# Nanobody designs against a DUF4440 domain-containing protein

Target, a DUF4440 domain-containing protein: MPEAERDAVEAAIEGELRLLDPEVRASADLLGAQLHPEFIEFGSSGGRFDRTDVIVALTEEGARPAPPITASRMTGVRLAPDVVHLTFDTDNNGRLAHRSSLWRRTEDGWLLYFHQATPFTAPPASSLTRHG

Starting nanobody, numbered sequentially along its chain: EVQLVESGGGVVQPGGSLRLSCAASGSLFSKYAVAWYRQAPGKQRELVALISSAGSINSADSVKGRFTISRVNAKDTVYLQMNSLRPEDTALYYCYMNGDLSGAFLSYWGQGTLVTVSS

Backbone model:
């Protein structure tokens, strides 16, 4: 694959993982630096959250003790020169979700443009084995 | 810090009515789903009614037609109007609020307000 395509997907993945970093989530400046001015997130609550909403909610959440959020199955595809689509799963204290993000290239770098999550329930424990 | 404070519980005769209120502090109330749960002695906590940020309502079959959930976003408040109360509605009623934001699932519970329906 072209080096520029791999670099774009890698940059988006690094950005997504920064959004899970507690230090980033606790800082309005660091968090805001990752979000596109037109950012929209659709939450499982039915809420539509813009950039300001997310900054307020996450920096307030980041000031509280919380278990770490872990990401897995991270996959990226460059859909256009300035668009990367990421899919991944998260585990937040047993709350599992499939997640979809769109990252856009701007003059300020790759910024998160859209995010949505779908909660799911893990398969029964008897079917779980560690093979990745 | 986000806090939820319930009020309006009390003792009422069967067939009576009560209105529960839940006041939220903090921000972004209008963006979250809000719900009432209840827990009777010896039973598991169960959903009574939920209202999404967009105003979509889901209620337990056992309370449909009798209980109405509503929200007033300008007051950061959710209500539960309970009519035609029955003894089996006796429980501790909890306000619940949640949102899912950029990898985080945020959830908040109130302390509960007691509703007793007895003759």
């Amino acid at each position: 694959m072209p080096e520029a395509e791999r670099d774009a997907v890698e940059a988006a993945i690094e950005g997504e993982l920064r959004l899970l970093d507690p230090e980033v989530r606790a800082s309005a400046d660091l968090l805001g630096a990752q979000l596109h001015p037109e950012f929209i997130e659709f939450g499982s609550s039915g809420g539509r959250f813009d950039r300001t909403d997310v900054i307020v909610a996450l920096t307030e959440e980041g000031a509280r003790p919380a278990p770490p959020i872990t990401a897995s199955r991270m996959t990226g595809v460059r859909l256009a020169p300035d668009v990367v689509h990421l899919t991944f799963d998260t585990d937040n204290n047993g709350r599992l979700a499939h997640r979809s993000s769109l990252w856009r290239r701007t003059e300020d770098g790759w910024l998160l443009y859209f995010h949505q999550a779908t909660p799911f329930t893990a398969p029964p424990a008897s079917s779980l084995t560690r093979h990745g | 810090e986000v806090q939820l404070v319930e009020s309006g519980g009390g003792v009422v005769q069967p067939g009576g009515s009560l209105r529960l209120s839940c006041a939220a502090s903090g921000s972004l109330f209008s963006k979250y789903a809000v719900a009432w749960y209840r827990q009777a002695p010896g039973k598991q906590r169960e959903l009574v009614a939920l209202i999404s940020s967009a105003g979509s309502i889901n209620s337990a079959d056992s309370v449909k037609g009798r209980f109405t959930i509503s929200r007033v976003n300008a007051k950061d408040t959710v209500y539960l109007q309970m009519n035609s109360l029955r003894p089996e509605d006796t429980a501790l009623y909890y306000c619940y609020m949640n949102g899912d934001l950029s990898g985080a699932f945020l959830s908040y519970w109130g302390q509960g307000t007691l509703v007793t329906v007895s003759s």

All structures and binding outcomes described here were computed, not measured.

## The CDR1 edge and the CDR3 flank

The first design combined L28I in CDR1 with G103A in CDR3. L28 had rested against target D53, V56 and A57, while G103 had only grazed target L20, I69, N92, R99 and H115. Of the two, the starting nanobody and this variant, the better predicted binder was the start, which remained the reference. The variant could not be placed reliably on the target, so contacts offered no explanation.

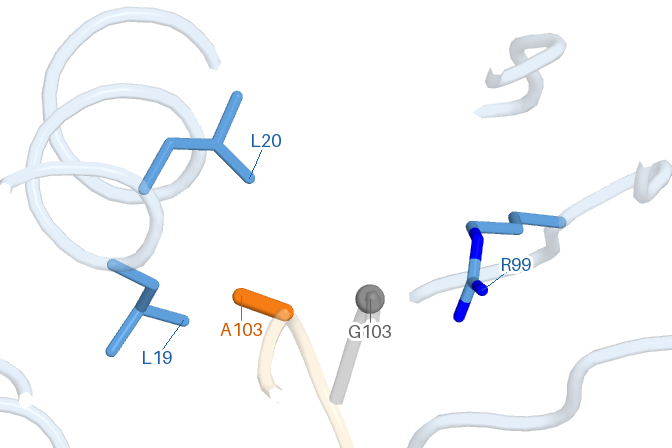
G103A near target L19, L20 and R99, with the old residue in gray, the new in orange and the target's in blue. Throughout, dashed lines are the polar contacts of just the one model drawn; a bond that most other predictions lack is treated as absent in the text.

S27Y replaced a CDR1 serine that brushed target V56 and E60. Set against the reference, the variant was predicted to be an equivalent binder, and it was not kept. The tyrosine only skimmed target E61, suggesting that its ring found little to engage at this edge.

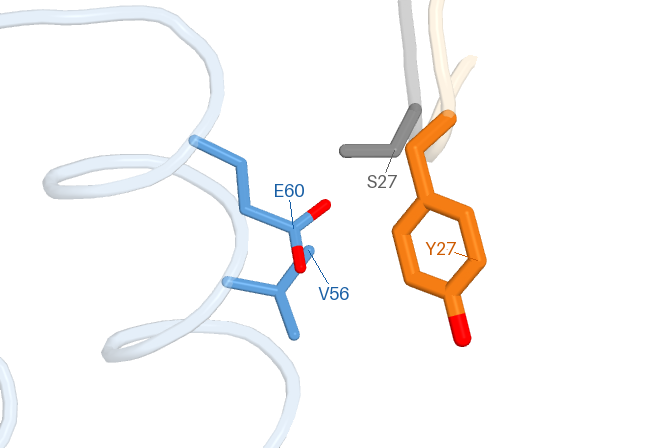
S27Y beside target V56 and E60.

S107E changed a CDR3 serine that lay just within reach of target R95. The replacement pushed predicted binding sharply upward, and this design became the reference. E107 formed a salt bridge with R95, probably because glutamate supplied both reach and the opposite charge. Binder N98 and G103 also gained hydrogen bonds to target S45 and N92, respectively, although binder A33 and S53 lost some contact.

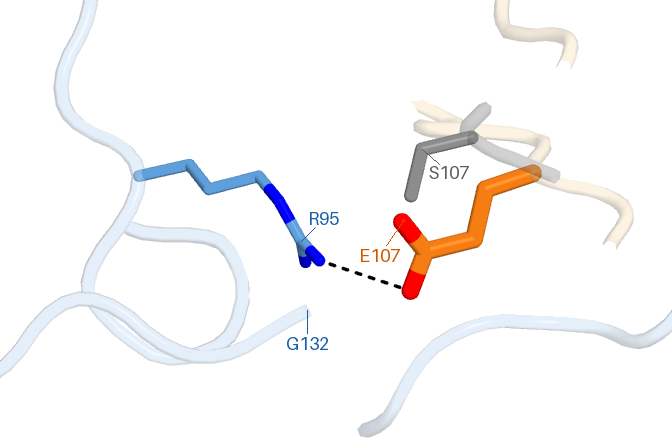
S107E with target R95 and G132.

## CDR3 and the contacts around target S45

The next design paired S53G in CDR2 with L101F in CDR3. S53 had lightly touched target G46 and G47. L101 had packed against target F49, V54 and A57, with a backbone hydrogen bond to target R25. Between reference and variant, the better predicted binder was the variant, and both replacements were carried forward.

F101 kept those contacts and added target L58, while binder G53 and A54 made backbone-to-backbone hydrogen bonds with target S45 and G46. Glycine may have let CDR2 lie closer, and the ring may have covered more hydrophobic surface, but their contributions were not separated.

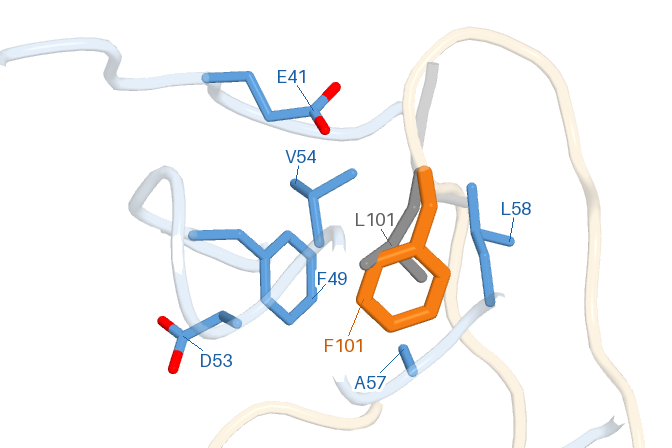
L101F among target F49, V54, A57 and L58.

D100Q, S102N and L106Q were made together in CDR3. D100 had contacted target G43 and S44 and formed a salt bridge with target R99. S102 had hydrogen-bonded to target R25 and E41, and L106 had lain against target A57, L58 and E61. Compared with the reference, the variant was a weaker predicted binder and was dropped. All three new residues made hydrogen bonds, but the salt bridges to target R99 and R95 disappeared, as did the packing at binder position 106. The neutral amides apparently could not make up for these losses.

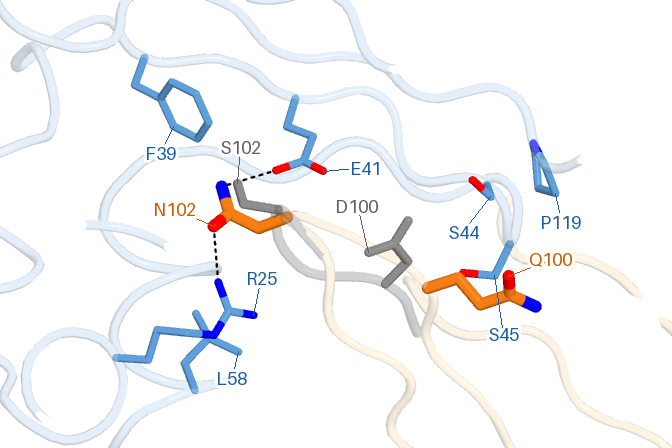
S102N and D100Q near target R25, E41, S44 and S45.

S102R alone replaced the serine whose backbone bonded to target R25 and E41 and whose hydroxyl also bonded to E41. It drove predicted binding steeply downward, and the reference stood. The arginine gained a salt bridge with target E16 and a hydrogen bond to target H115, but sat near the like charge of target R99. That repulsion, along with contacts lost by binder N98 and D100, probably outweighed the gains.

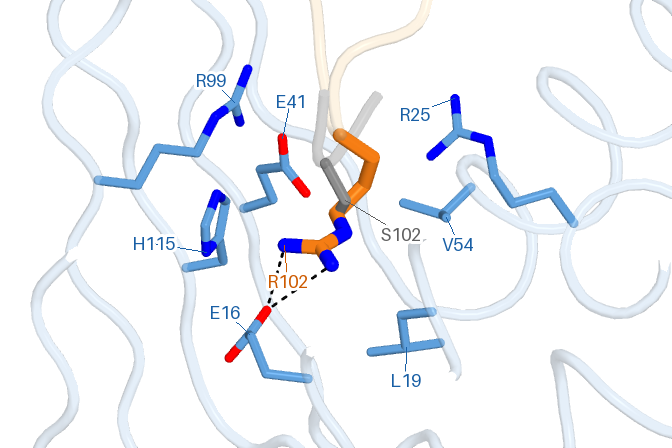
S102R among target E16, L19, E41, R99 and H115.

F101V shrank the residue covering target F49, V54, A57 and L58. Of the two designs, the reference was predicted to bind better and was retained. Valine reached the same residues, but the backbone hydrogen bond to target R25 was gone, and binder Y108 lost its hold on target E61. In this version of CDR3, the shorter, branched side chain may have shifted the loop.

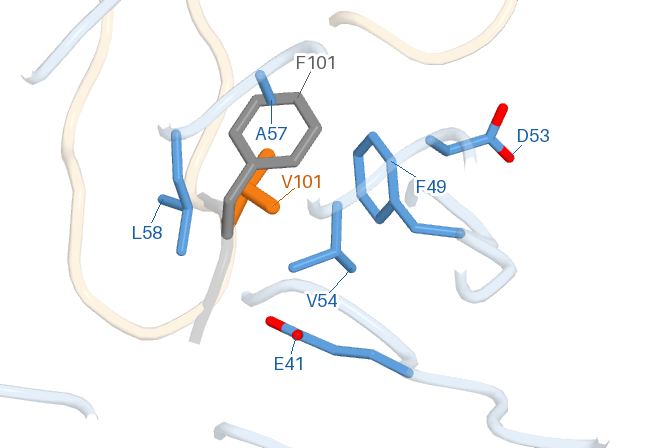
F101V facing target F49, V54, A57 and L58.

A33N enlarged a CDR1 alanine that scarcely met target S45. Set against the reference, the variant was a far weaker predicted binder and was discarded. The asparagine hydrogen-bonded to the S45 backbone, while binder G53 and A54 lost their backbone bonds to target S45 and G46. The larger side chain seemed to win its own contact by displacing CDR2.

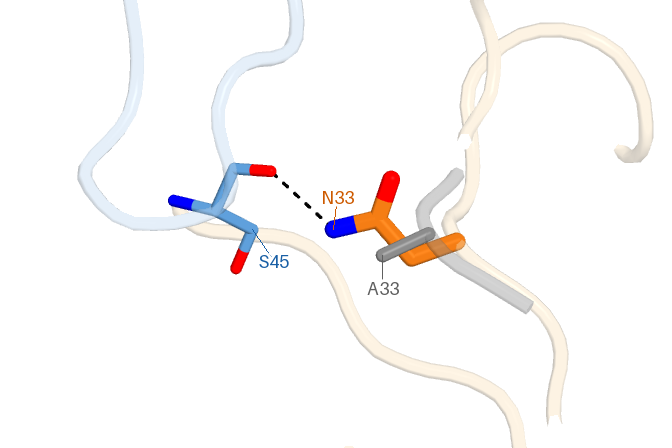
A33N next to target S45.

Y32F and G53R came next. Y32 had grazed target A57, and G53 had paired with the backbone of target S45. Together they pushed predicted binding far downward, and neither was kept. No reliable bound arrangement emerged. Arginine may have crowded the close approach of CDR2, but its effect could not be separated from that of removing the tyrosine hydroxyl.

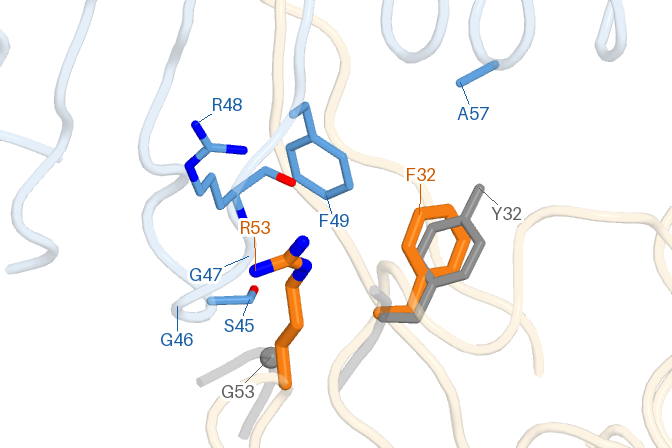
G53R and Y32F laid onto the earlier design's pose, near target S45, G46, F49 and A57.

D100E lengthened the acid that sat against target G43 and S44 and paired with target R99. Of the reference and this variant, the better predicted binder was the reference, so aspartate stayed. Glutamate preserved the salt bridge but lost the G43 contact, and binder F101, L106 and Y108 lost interactions with target V54, A57 and E61, respectively. The extra methylene probably nudged the rest of CDR3 out of place.

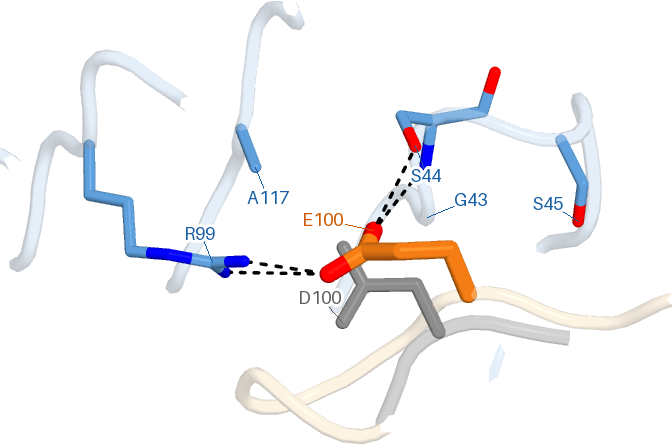
D100E with target G43, S44, S45 and R99.

Another design combined Y96N, N98P and S102E. Y96 had made no steady target contact, N98 had hydrogen-bonded to target S45, and S102 to target R25 and E41. Against the reference, the variant was predicted to be a much weaker binder and was set aside. It had no dependable pose to explain the result. Proline could have distorted the loop, glutamate could have repelled target E41, or losing the tyrosine could have unsettled the nanobody itself.

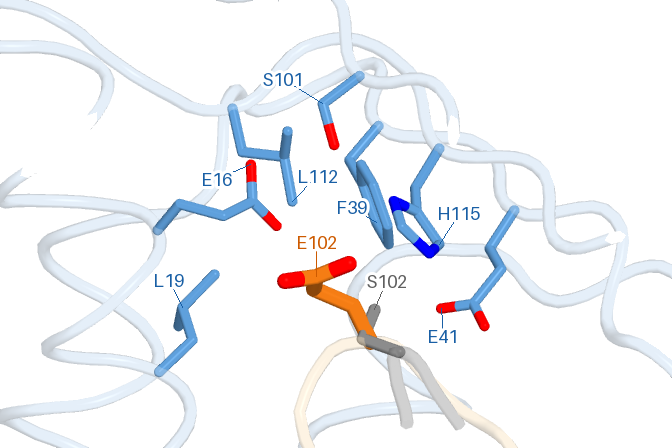
Binder S102E among target E16, L19, E41 and H115.

## CDR2 and the middle of CDR3

S52N, A104V and F105W were introduced together. S52 had brushed target S45, A104 had rested on target R25, and F105 on target R95. The combination pushed predicted binding upward and became the reference.

N52 still made only faint contact. V104 packed against target L20, R25, P65, A66 and P67, while W105 lay against target N92 and R95 and paired its backbone with target A66. Broader packing by the larger CDR3 side chains was a plausible reason, though no replacement was isolated.

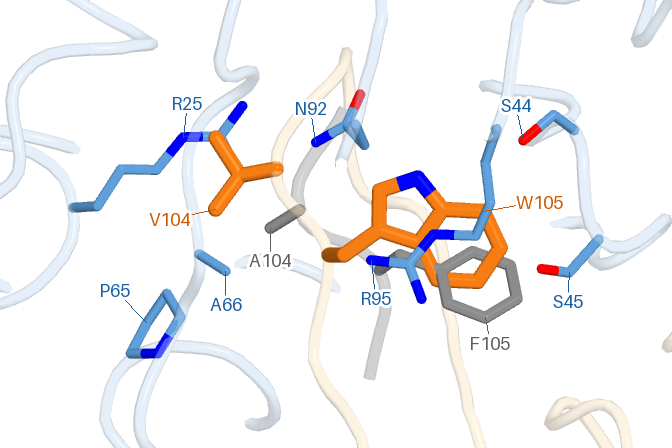
A104V and F105W near target R25, P65, A66, N92 and R95.

F101V was then paired with S102L. F101 had covered target F49, V54, A57 and L58, and S102 had bonded to target R25 and E41 and touched target H115. Of the two, reference and variant, the better predicted binder was the variant, which took over as the reference.

V101 again kept the packing but lost its bond to target R25. L102 retained the backbone bonds of the serine and packed against target E41, V54, L58 and H115. Since F101V alone had fared worse, leucine may have filled space opened by the smaller valine, although the surrounding sequence had also changed since then.

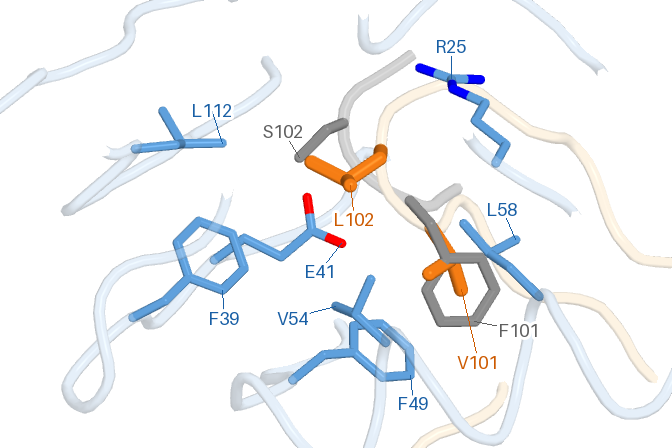
S102L and F101V among target R25, E41, F49, V54 and L58.

G53S and L102S restored two starting serines. G53 had bonded to the backbone of target S45, and L102 had nestled against target E41, V54, L58 and H115. The pair moved predicted binding downward and was not adopted. S102 hydrogen-bonded to E41 but lacked the leucine's packing and its backbone bond to target R25, while CDR2 lost its pairing with target S45 and G46. Either loss could have contributed.

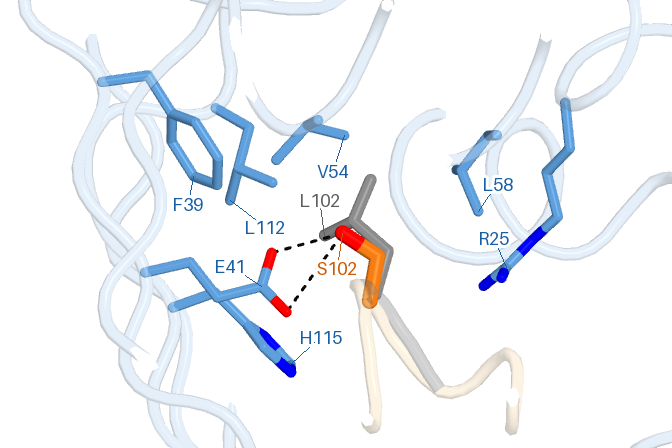
L102S with target R25, E41, V54, L58 and H115.

## CDR1 and CDR2 side chains

L28R replaced the leucine lying on target D53 and A57. Between this variant and the reference, the predictions favored the reference, which stayed. Arginine formed a salt bridge with D53 but gave up the A57 contact. Binder K31 already paired with that aspartate, so a second positive charge may have added too little to repay the lost packing.

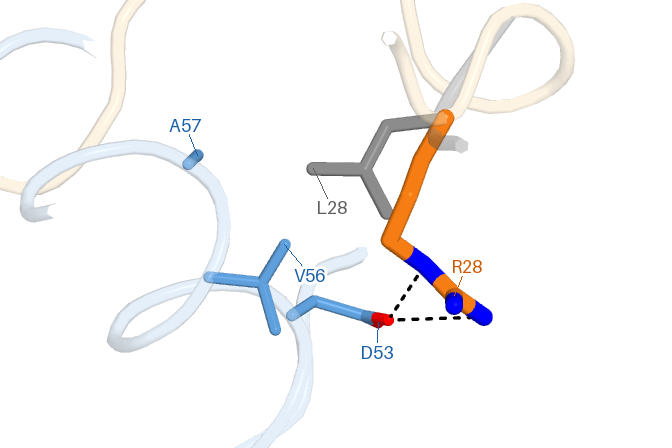
L28R beside target D53, V56 and A57.

K31W changed a lysine that formed a salt bridge with target D53, packed against target F49 and bonded to the backbone of target R48, close to that arginine's like charge. Of the two, the reference was the better predicted binder, and lysine was kept. Tryptophan lay against target G47, R48 and F49 and preserved the hydrogen bond, so losing the interaction with D53 was the likely cost.

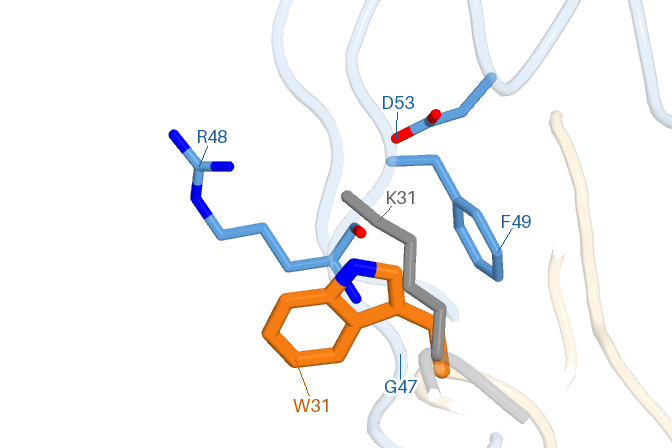
K31W near target G47, R48, F49 and D53.

N52L replaced a CDR2 asparagine in only glancing contact with target S45. Set against the reference, the variant was a weaker predicted binder and was dropped. Leucine touched S45 just as lightly, but binder G53 and A54 lost their backbone bonds to target S45 and G46. Position 52 therefore seemed to matter through the shape of the loop, since the pairing had formed with both serine and asparagine there.

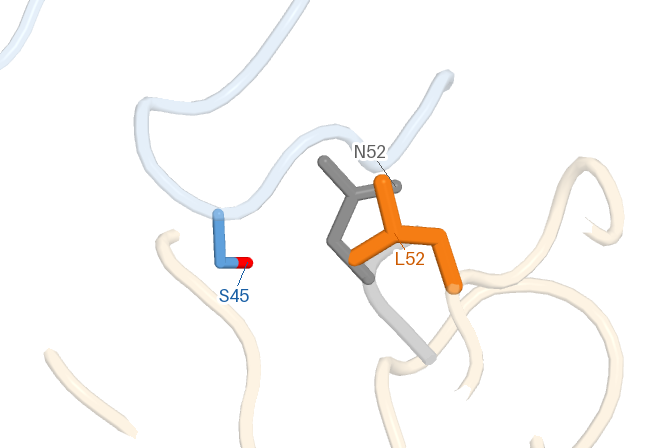
N52L next to target S45.

## The whole interface

The best design overall came from the F101V and S102L step. Relative to the start it carried S52N, S53G, L101V, S102L, A104V, F105W and S107E. It was predicted to bind far better than the starting nanobody, with a confidently modelled interface.

Final sequence: EVQLVESGGGVVQPGGSLRLSCAASGSLFSKYAVAWYRQAPGKQRELVALINGAGSINSADSVKGRFTISRVNAKDTVYLQMNSLRPEDTALYYCYMNGDVLGVWLEYWGQGTLVTVSS

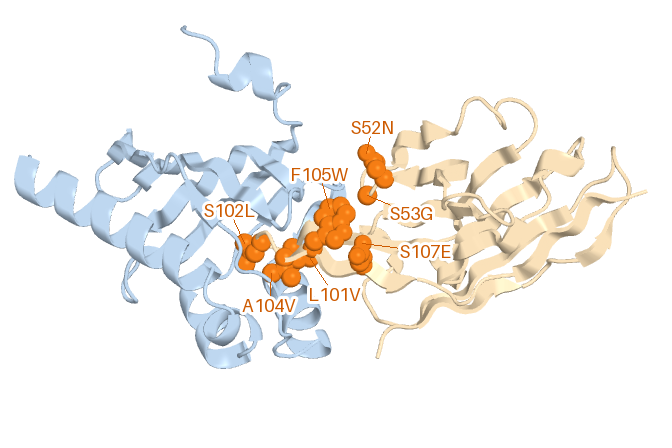
The final complex, with the target in pale blue, the binder in pale orange and the side chains that differ from the start as orange spheres.

The predictions favored a CDR3 with a hydrophobic middle between two acids: a short aspartate at 100 for target R99 and a glutamate at 107 for target R95. Binder V101 and L102, best treated as a pair, joined L106 in covering target F49, V54, A57 and L58. Binder V104 and W105 rested on target R25 and R95, and binder N98 and Y108 hydrogen-bonded to target S45 and E61. In CDR2, a small polar residue at 52 and glycine at 53 suited backbone pairing with target S45 and G46. In CDR1, the preference was for leucine at 28, lysine at 31 opposite target D53, and a small alanine at 33.

The predictions disfavored arginine at binder position 102, a longer acid at 100, and replacements that disturbed the CDR2 pairing. A new hydrogen bond or salt bridge often failed to help when it cost contacts that the loops already had.